Side-chain edits in a minibinder against a Nocardia DUF4254 domain-containing protein

Target, the DUF4254 domain-containing protein from Nocardia: MTSSLWQRQLWSPADAGVAAYGDEATDAESLLSPDQLLAAIAGRLADPFPLITWARELGDLHAALISAVLNPRQNAPEVTEAALCSDIAKVIDKINSWAASSVRHDRCARRHTHTFGEVISQVAKTYAEAWWTVLHSDCEELRHSAWVHLGEVRDGYAHLIGDIRAGRVQLPRGWRGIRHTRPAE

Starting binder: DFEELIEELRRVSGSSKDVEVIEEAIDIMMFFYPKYPSDDPGGGLSEEEIKELDKLLFAFRELYLKAVNR

Modelled complex:
């Protein structure tokens, strides 16, 4: 059962023929295209490349978080929500560590305001929200707003990777906040 | 390109009960919509095209809900 709709409409055979991430792809050319990122988040790519795996995990985690927030009566939502938020932060940290070691940086390029993991997490969050509006909202305006917002976040990612590849921007290392600083072990 | 997408989606909507195929169709509609923003007449979808896409979306939503609940 081959995924023909996806390949015909969103992912060209030319993109499939470029094995930019099938190996140790460690420079800016190994960054996913916007279409590849969305496909990874949706679970449509079966490549073991770490960025694809982490994008899928963020998609799943954000979908679970939305369910936990909007259906609090079904579970102990504080525990489930806190665990999901912690897991999201861990995946963001993995992406940021990968980007720091795998994506070449021009010292003279200006720094982007958000980390690479934060940008990808925002795409995954917006994707999960858009899916939620399909399933659970009868409000046409909310659905269209969510889909427009997904497009805006996708375009933001597209501009970021274009700037990285052109050497116009470097990725910040990120700040994890005070949450990871616990007073007791 | 849009016409080909709509024809393929109509064909899938009439013949599939596979949850994974239905999910893929919804994903494609959501991803295709942002590529054709309505505020760009040269690259955007017309009101009529948006209306067609919305009709297909609700057909696939109904198929998805039936497939998941059964």
């Amino acid at each position: 059962m081959t995924s023909s709709l996806w390949q015909r409409q969103l992912w060209s055979p030319a993109d499939a023929g470029v094995a930019a991430y099938g190996d140790e792809a460690t420079d800016a050319e190994s960054l996913l295209s916007p279409d590849q990122l969305l496909a990874a988040i949706a679970g449509r790519l079966a490549d073991p490349f770490p960025l694809i795996t982490w994008a899928r995990e963020l998609g799943d985690l954000h979908a679970a978080l939305i369910s936990a927030v909007l259906n609090p009566r079904q579970n102990a939502p504080e525990v489930t929500e806190a665990a999901l938020c912690s897991d999201i932060a861990k995946v963001i940290d993995k992406i940021n560590s990968w980007a720091a070691s795998s994506v070449r940086h021009d010292r003279c390029a200006r720094r982007h305001t958000h980390t690479f993991g934060e940008v990808i997490s925002q795409v995954a969050k917006t994707y999960a929200e858009a899916w939620w509006t399909v399933l659970h909202s009868d409000c046409e305006e909310l659905r269209h707003s969510a889909w427009v917002h997904l497009g805006e976040v996708r375009d933001g990612y597209a501009h970021l990777i274009g700037d990285i590849r052109a050497g116009r921007v470097q990725l910040p290392r990120g700040w994890r906040g005070i949450r990871h600083t616990r007073p007791a072990e | 390109d849009f016409e080909e997408l709509i024809e393929e989606l109509r064909r899938v909507s009439g013949s599939s009960k596979d949850v994974e195929v239905i999910e893929e169709a919804i994903d494609i509609m959501m991803f295709f919509y942002p590529k054709y923003p309505s505020d760009d007449p040269g690259g955007g979808l017309s009101e009529e095209e948006i209306k067609e896409l919305d009709k297909l979306l609700f057909a696939f939503r109904e198929l998805y809900l039936k497939a998941v609940n059964r």

All structures and binding effects here were predicted from modelled interfaces, not measured.

(1) The first candidate was L5Y/F58I. Binder L5 grazed target Q9, and F58 lay against target R143. Judged against the starting template, the pair conferred essentially no change in predicted binding and was set aside. Y5 rested on Q9, I58 kept R143, and binder F32 gained target L10. Position 58 apparently did not require a ring.

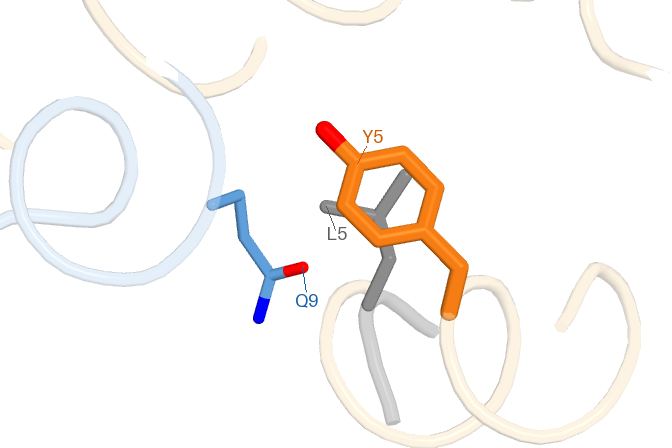
L5Y beside target Q9, with old side chains gray, new ones orange and target residues blue in all close-ups. Each close-up shows one of several predicted models, with close polar atoms joined by dashes; the description keeps to bonds found in a majority of the models.

(2) Y33F/P34A altered helix 2, where Y33 met target W147 and P34 met target G151. The edits seemed to enhance predicted affinity and became the template. F33 retained W147, while A34 settled against target L150. Removing a hydroxyl may have suited this nonpolar patch, and replacing proline may have eased the helix, but neither effect was isolated.

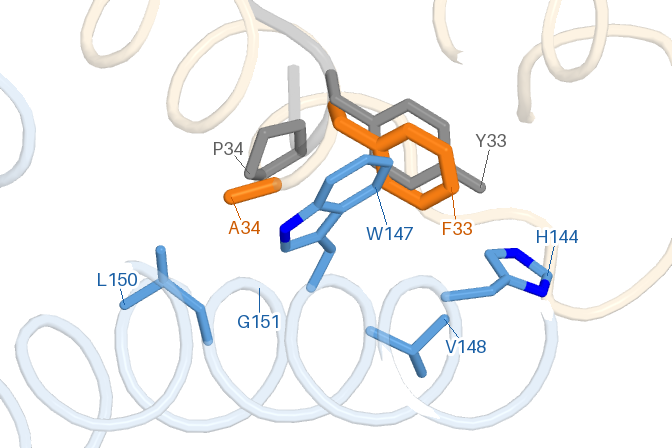
Y33F/P34A near target W147, L150 and G151.

(3) In L5E/E24G/D54E, the outgoing L5 touched target L10, and E24 touched target W6 and R44. D54 formed a salt bridge with target R143, close to the like-charged target E140. In the modelled complex, this was a strongly affinity-reducing change and was dropped. No reliable placement emerged, so new contacts could not be read. Glycine may have cost both packing and helix stability.

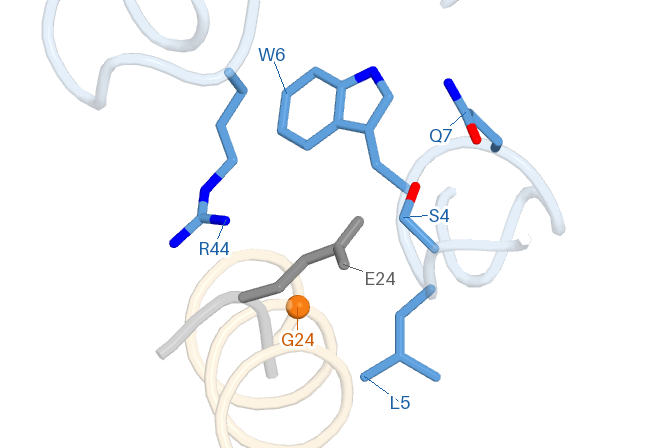
E24G superimposed on the template's pose, near target W6 and R44.

(4) E8L/E23P replaced a glutamate that brushed target L5 and another that rested on target W131. The prediction was reduced binding, and the template stood. L8 only skimmed target Q9, and P23 still met W131. The contacts explained little, though proline could have strained helix 2.

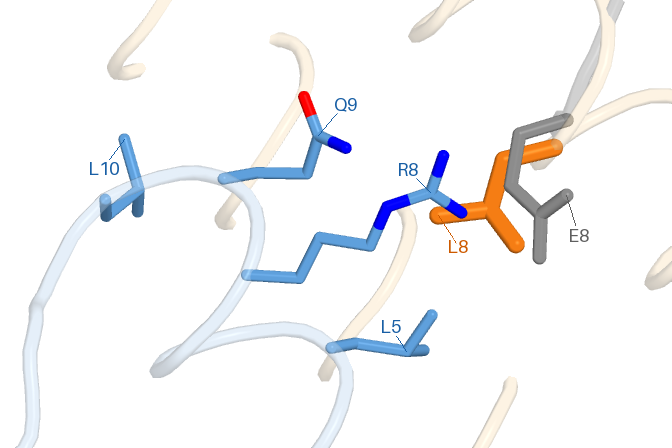
E8L near target L5 and Q9.

(5) L9R/F31S/S38A changed two residues without lasting target contacts, along with F31, which nestled among target W11, L38, A42 and Y127. Compared with the template, it conferred greatly diminished predicted binding and was discarded. The binder had no dependable modelled position. Small, polar serine probably could not fill the hydrophobic pocket, although R9 might also have disturbed the fold.

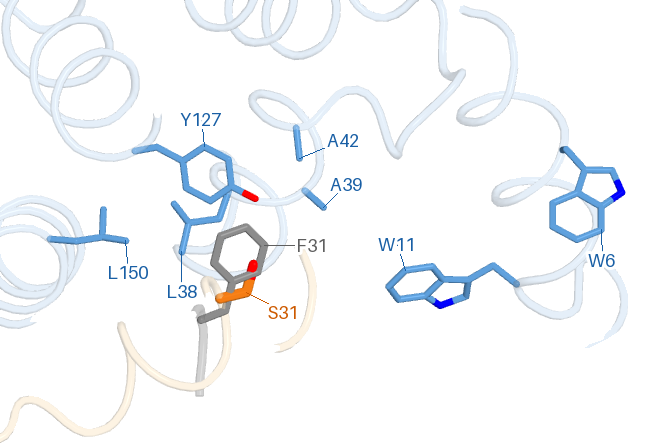
F31S among target W11, L38, A42 and Y127.

(6) L5T/E8Y edited helix 1, where L5 lay on target L10 and E8 grazed target L5. The pair seemed to diminish computed affinity and was not kept. T5 held no consistent contact, and Y8 scarcely reached target S4. A small hydrophobic contact had perhaps been lost without compensation.

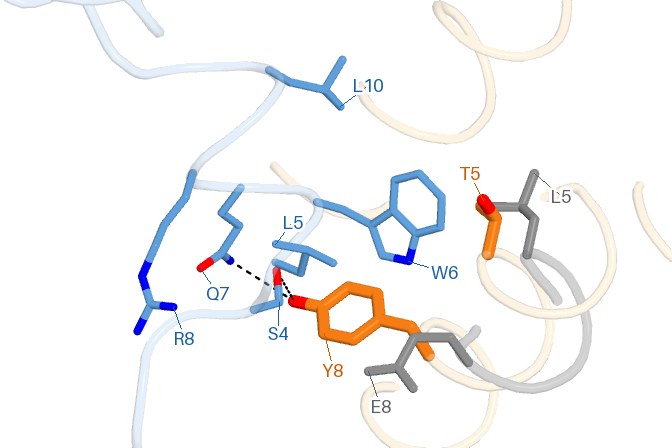
L5T/E8Y near target S4, L5 and L10.

(7) F33L/Y64S removed two rings, F33 from target W147 and Y64 from target W131 and L135. The variant was predicted to be affinity-reducing, so both rings stayed. L33 still met W147, but S64 only brushed L135. Binder I26 also lost its packing on target V134, and D27 its packing on target Y127. Smaller side chains probably covered this nonpolar surface less well.

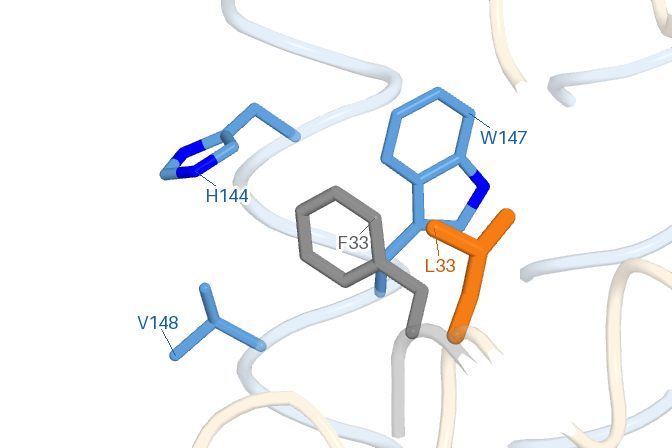
F33L beside target H144, W147 and V148.

(8) P37H/L57M changed a loop proline with no stable target contact and a helix 3 leucine lying on target V134 and W147. The prediction was enhanced binding, and this candidate became the template. H37 lay against target G151 and E152, hydrogen-bonding to the G151 backbone and target D155. M57 kept leucine's partners. The gain could have come from the loop or from a closer fit by flexible methionine.

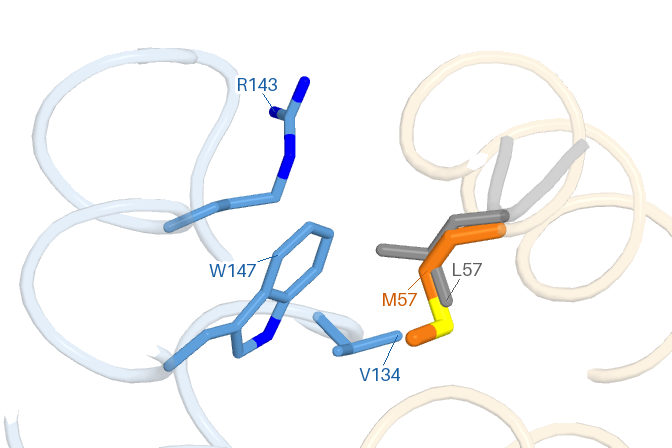
L57M beside target V134, R143 and W147.

(9) The next candidate was F31N/F58T. F31 sat among target W6, L10, L38, A42 and Y127, while F58 skimmed target D138 and R143. Against the template, it conferred sharply diminished predicted binding and was dropped. The binder shifted, leaving N31 just touching target D35 and R154, and T58 just touching R143. Binder E23 lost target W131. The emptied pocket was the likelier cause, since position 58 had tolerated isoleucine.

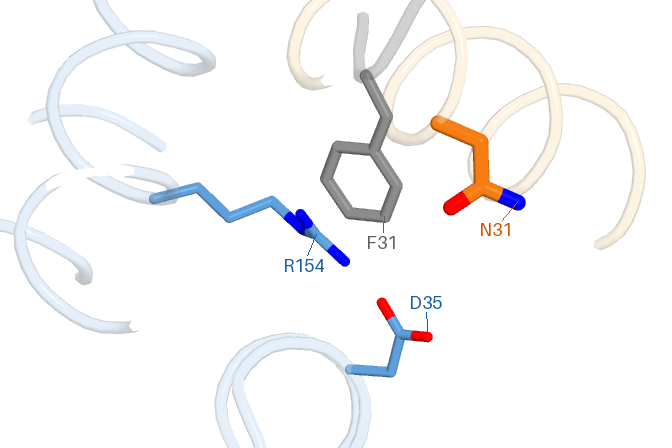
F31N near target D35 and R154, with the two designs superimposed.

(10) D27V/A34F/I50L involved an aspartate that salt-bridged target R44 and hydrogen-bonded to target Y127 and W131. A34 touched target L150, and I50 touched target H144. The edits seemed to lower predicted affinity and were not retained. In a displaced pose, V27 touched both aromatic residues without the polar bonds, F34 spread over target V148, G151, E152 and D155, and L50 lacked a regular partner. The added bulk apparently could not replace D27's bonding network and may itself have moved the binder.

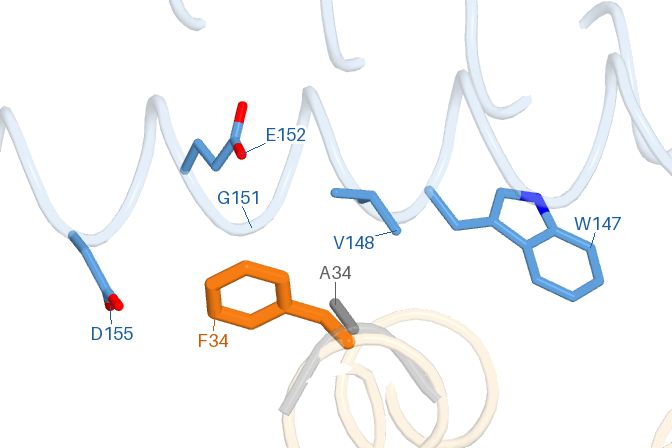
A34F near target V148, G151, E152 and D155, with the two designs superimposed.

(11) H37S/F58Q replaced the histidine bonded to target G151 and D155 and the phenylalanine grazing target D138 and R143. In the modelled complex, the change was roughly affinity-neutral, and the template stayed. S37 lightly touched target W147, V148 and G151, while Q58 rested on R143. Binder R61 lost its bonds to target S137 and D138. Those bonds and H37's were apparently dispensable here, unless Q58 compensated.

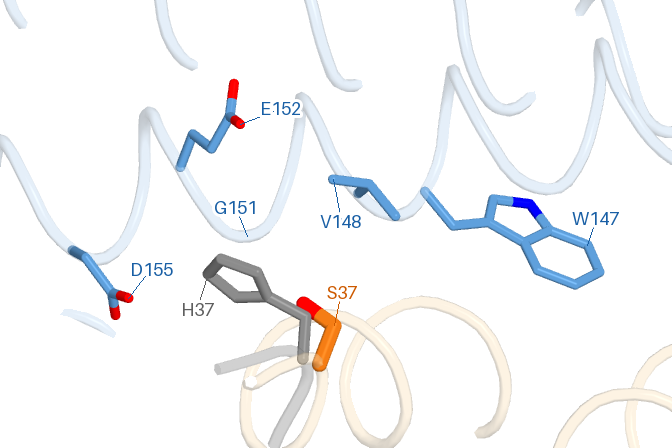
H37S near target W147, G151 and D155.

(12) In E20R/R61L, the outgoing E20 brushed target R44. R61 lay on target V134 and L135, hydrogen-bonded to the backbone of target L135 and S137, and salt-bridged target D138. The prediction was weaker binding, and neither edit was kept. R20 still skimmed R44, L61 hardly reached V134 and L135, and binder D54 lost target W147. Leucine probably lacked arginine's reach, while R20 may have been repelled by R44.

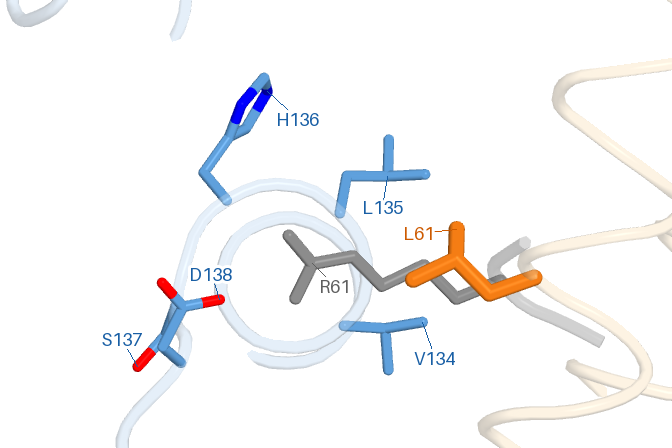
R61L beside target V134, L135, S137 and D138.

(13) L5E/F33H/H37Q changed L5 on target Q9, F33 on target W147 and V148, and H37 at target G151, E152 and D155. Relative to the template, it conferred diminished predicted binding and was set aside. E5 and H33 kept their partners, Q37 held none, and binder R61 lost some contact with target L135 and S137. Since serine had been tolerated at 37, a more polar ring against W147 was a plausible cause, though not an isolated one.

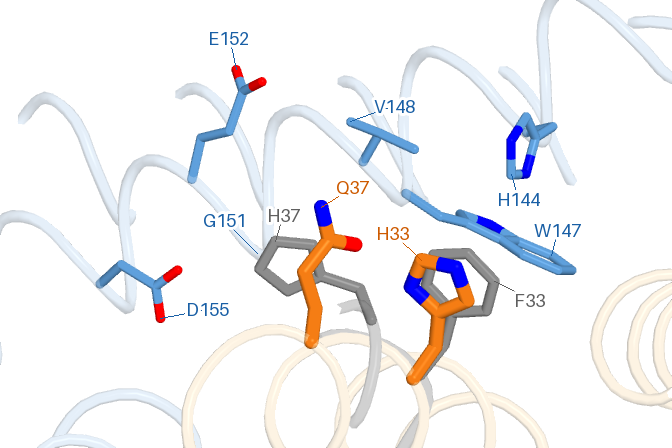
F33H/H37Q near target W147, V148, G151 and D155.

(14) L5H/F31V replaced the leucine on target Q9 and the phenylalanine enclosed by target W6, L10, L38, A42 and Y127. The pair seemed to reduce predicted affinity severely and was discarded. The binder moved, and neither new residue maintained a target contact. Valine was nonpolar but short, suggesting that the pocket needed size as well as hydrophobicity.

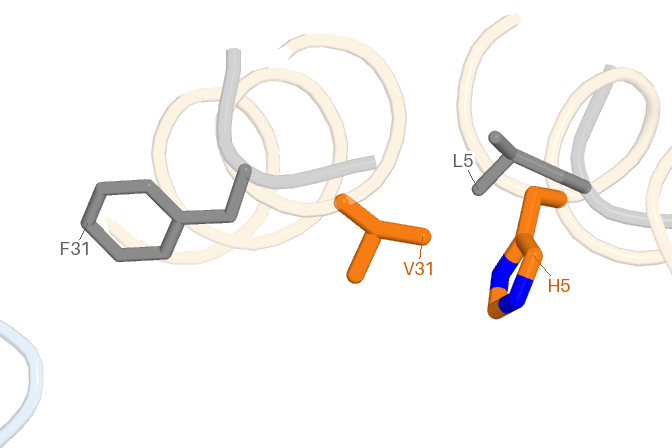
L5H/F31V with the two designs superimposed and no target residue near enough to draw.

(15) E20D/I28K/M30L edited helix 2. E20 grazed target R44, I28 touched target L5 and W6, and M30 lay among target Y127, A130, W131 and W147. The variant was predicted to be affinity-enhancing and became the template. D20 still brushed R44, K28 lay along target W6 and L10, and L30 kept all of methionine's partners except Y127. Binder F58 and R61 gained packing on target R143 and H136, respectively, while helix 1 lost contacts and F31 left W6. Leucine may have fitted more snugly, but the contacts singled out no cause.

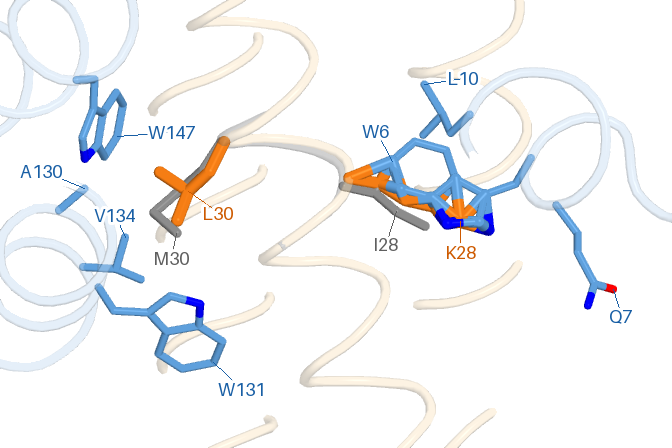
I28K/M30L near target W6, L10, A130, W131 and W147.

This last template was the best design overall, with far better predicted binding than the start and a confidently modelled interface. It carried E20D/I28K/M30L/Y33F/P34A/P37H/L57M.

Final binder: DFEELIEELRRVSGSSKDVDVIEEAIDKMLFFFAKYHSDDPGGGLSEEEIKELDKLMFAFRELYLKAVNR

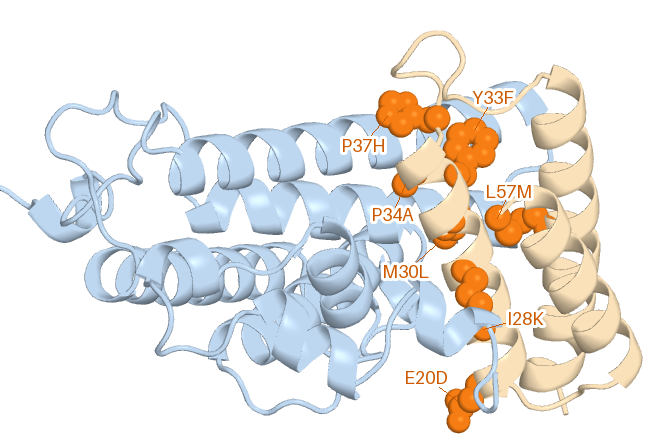
The final complex, with the target pale blue, the binder pale orange and side chains that differ from the start as orange spheres.

The predictions favored an interface carried by binder helices 2 and 3. Its clearest requirement was a large hydrophobic residue at 31, phenylalanine, against target L38, A42 and Y127. The target's W131, V134, L135 and W147 surface suited the nonpolar I26, L30, F33, M57 and Y64, with small A34 beside target L150. Polar support came from D27 at target R44, Y127 and W131, and from the long R61 reaching target S137 and D138. Positions 37 and 58 accepted some alternatives.

The predictions disfavored small or polar residues at 31, glycine at 24, proline at 23, bulk at 34, leucine or histidine at 33, and shorter or nonpolar replacements that gave up the contacts of D27, R61 or Y64. Because every candidate combined edits, these preferences remained inferences.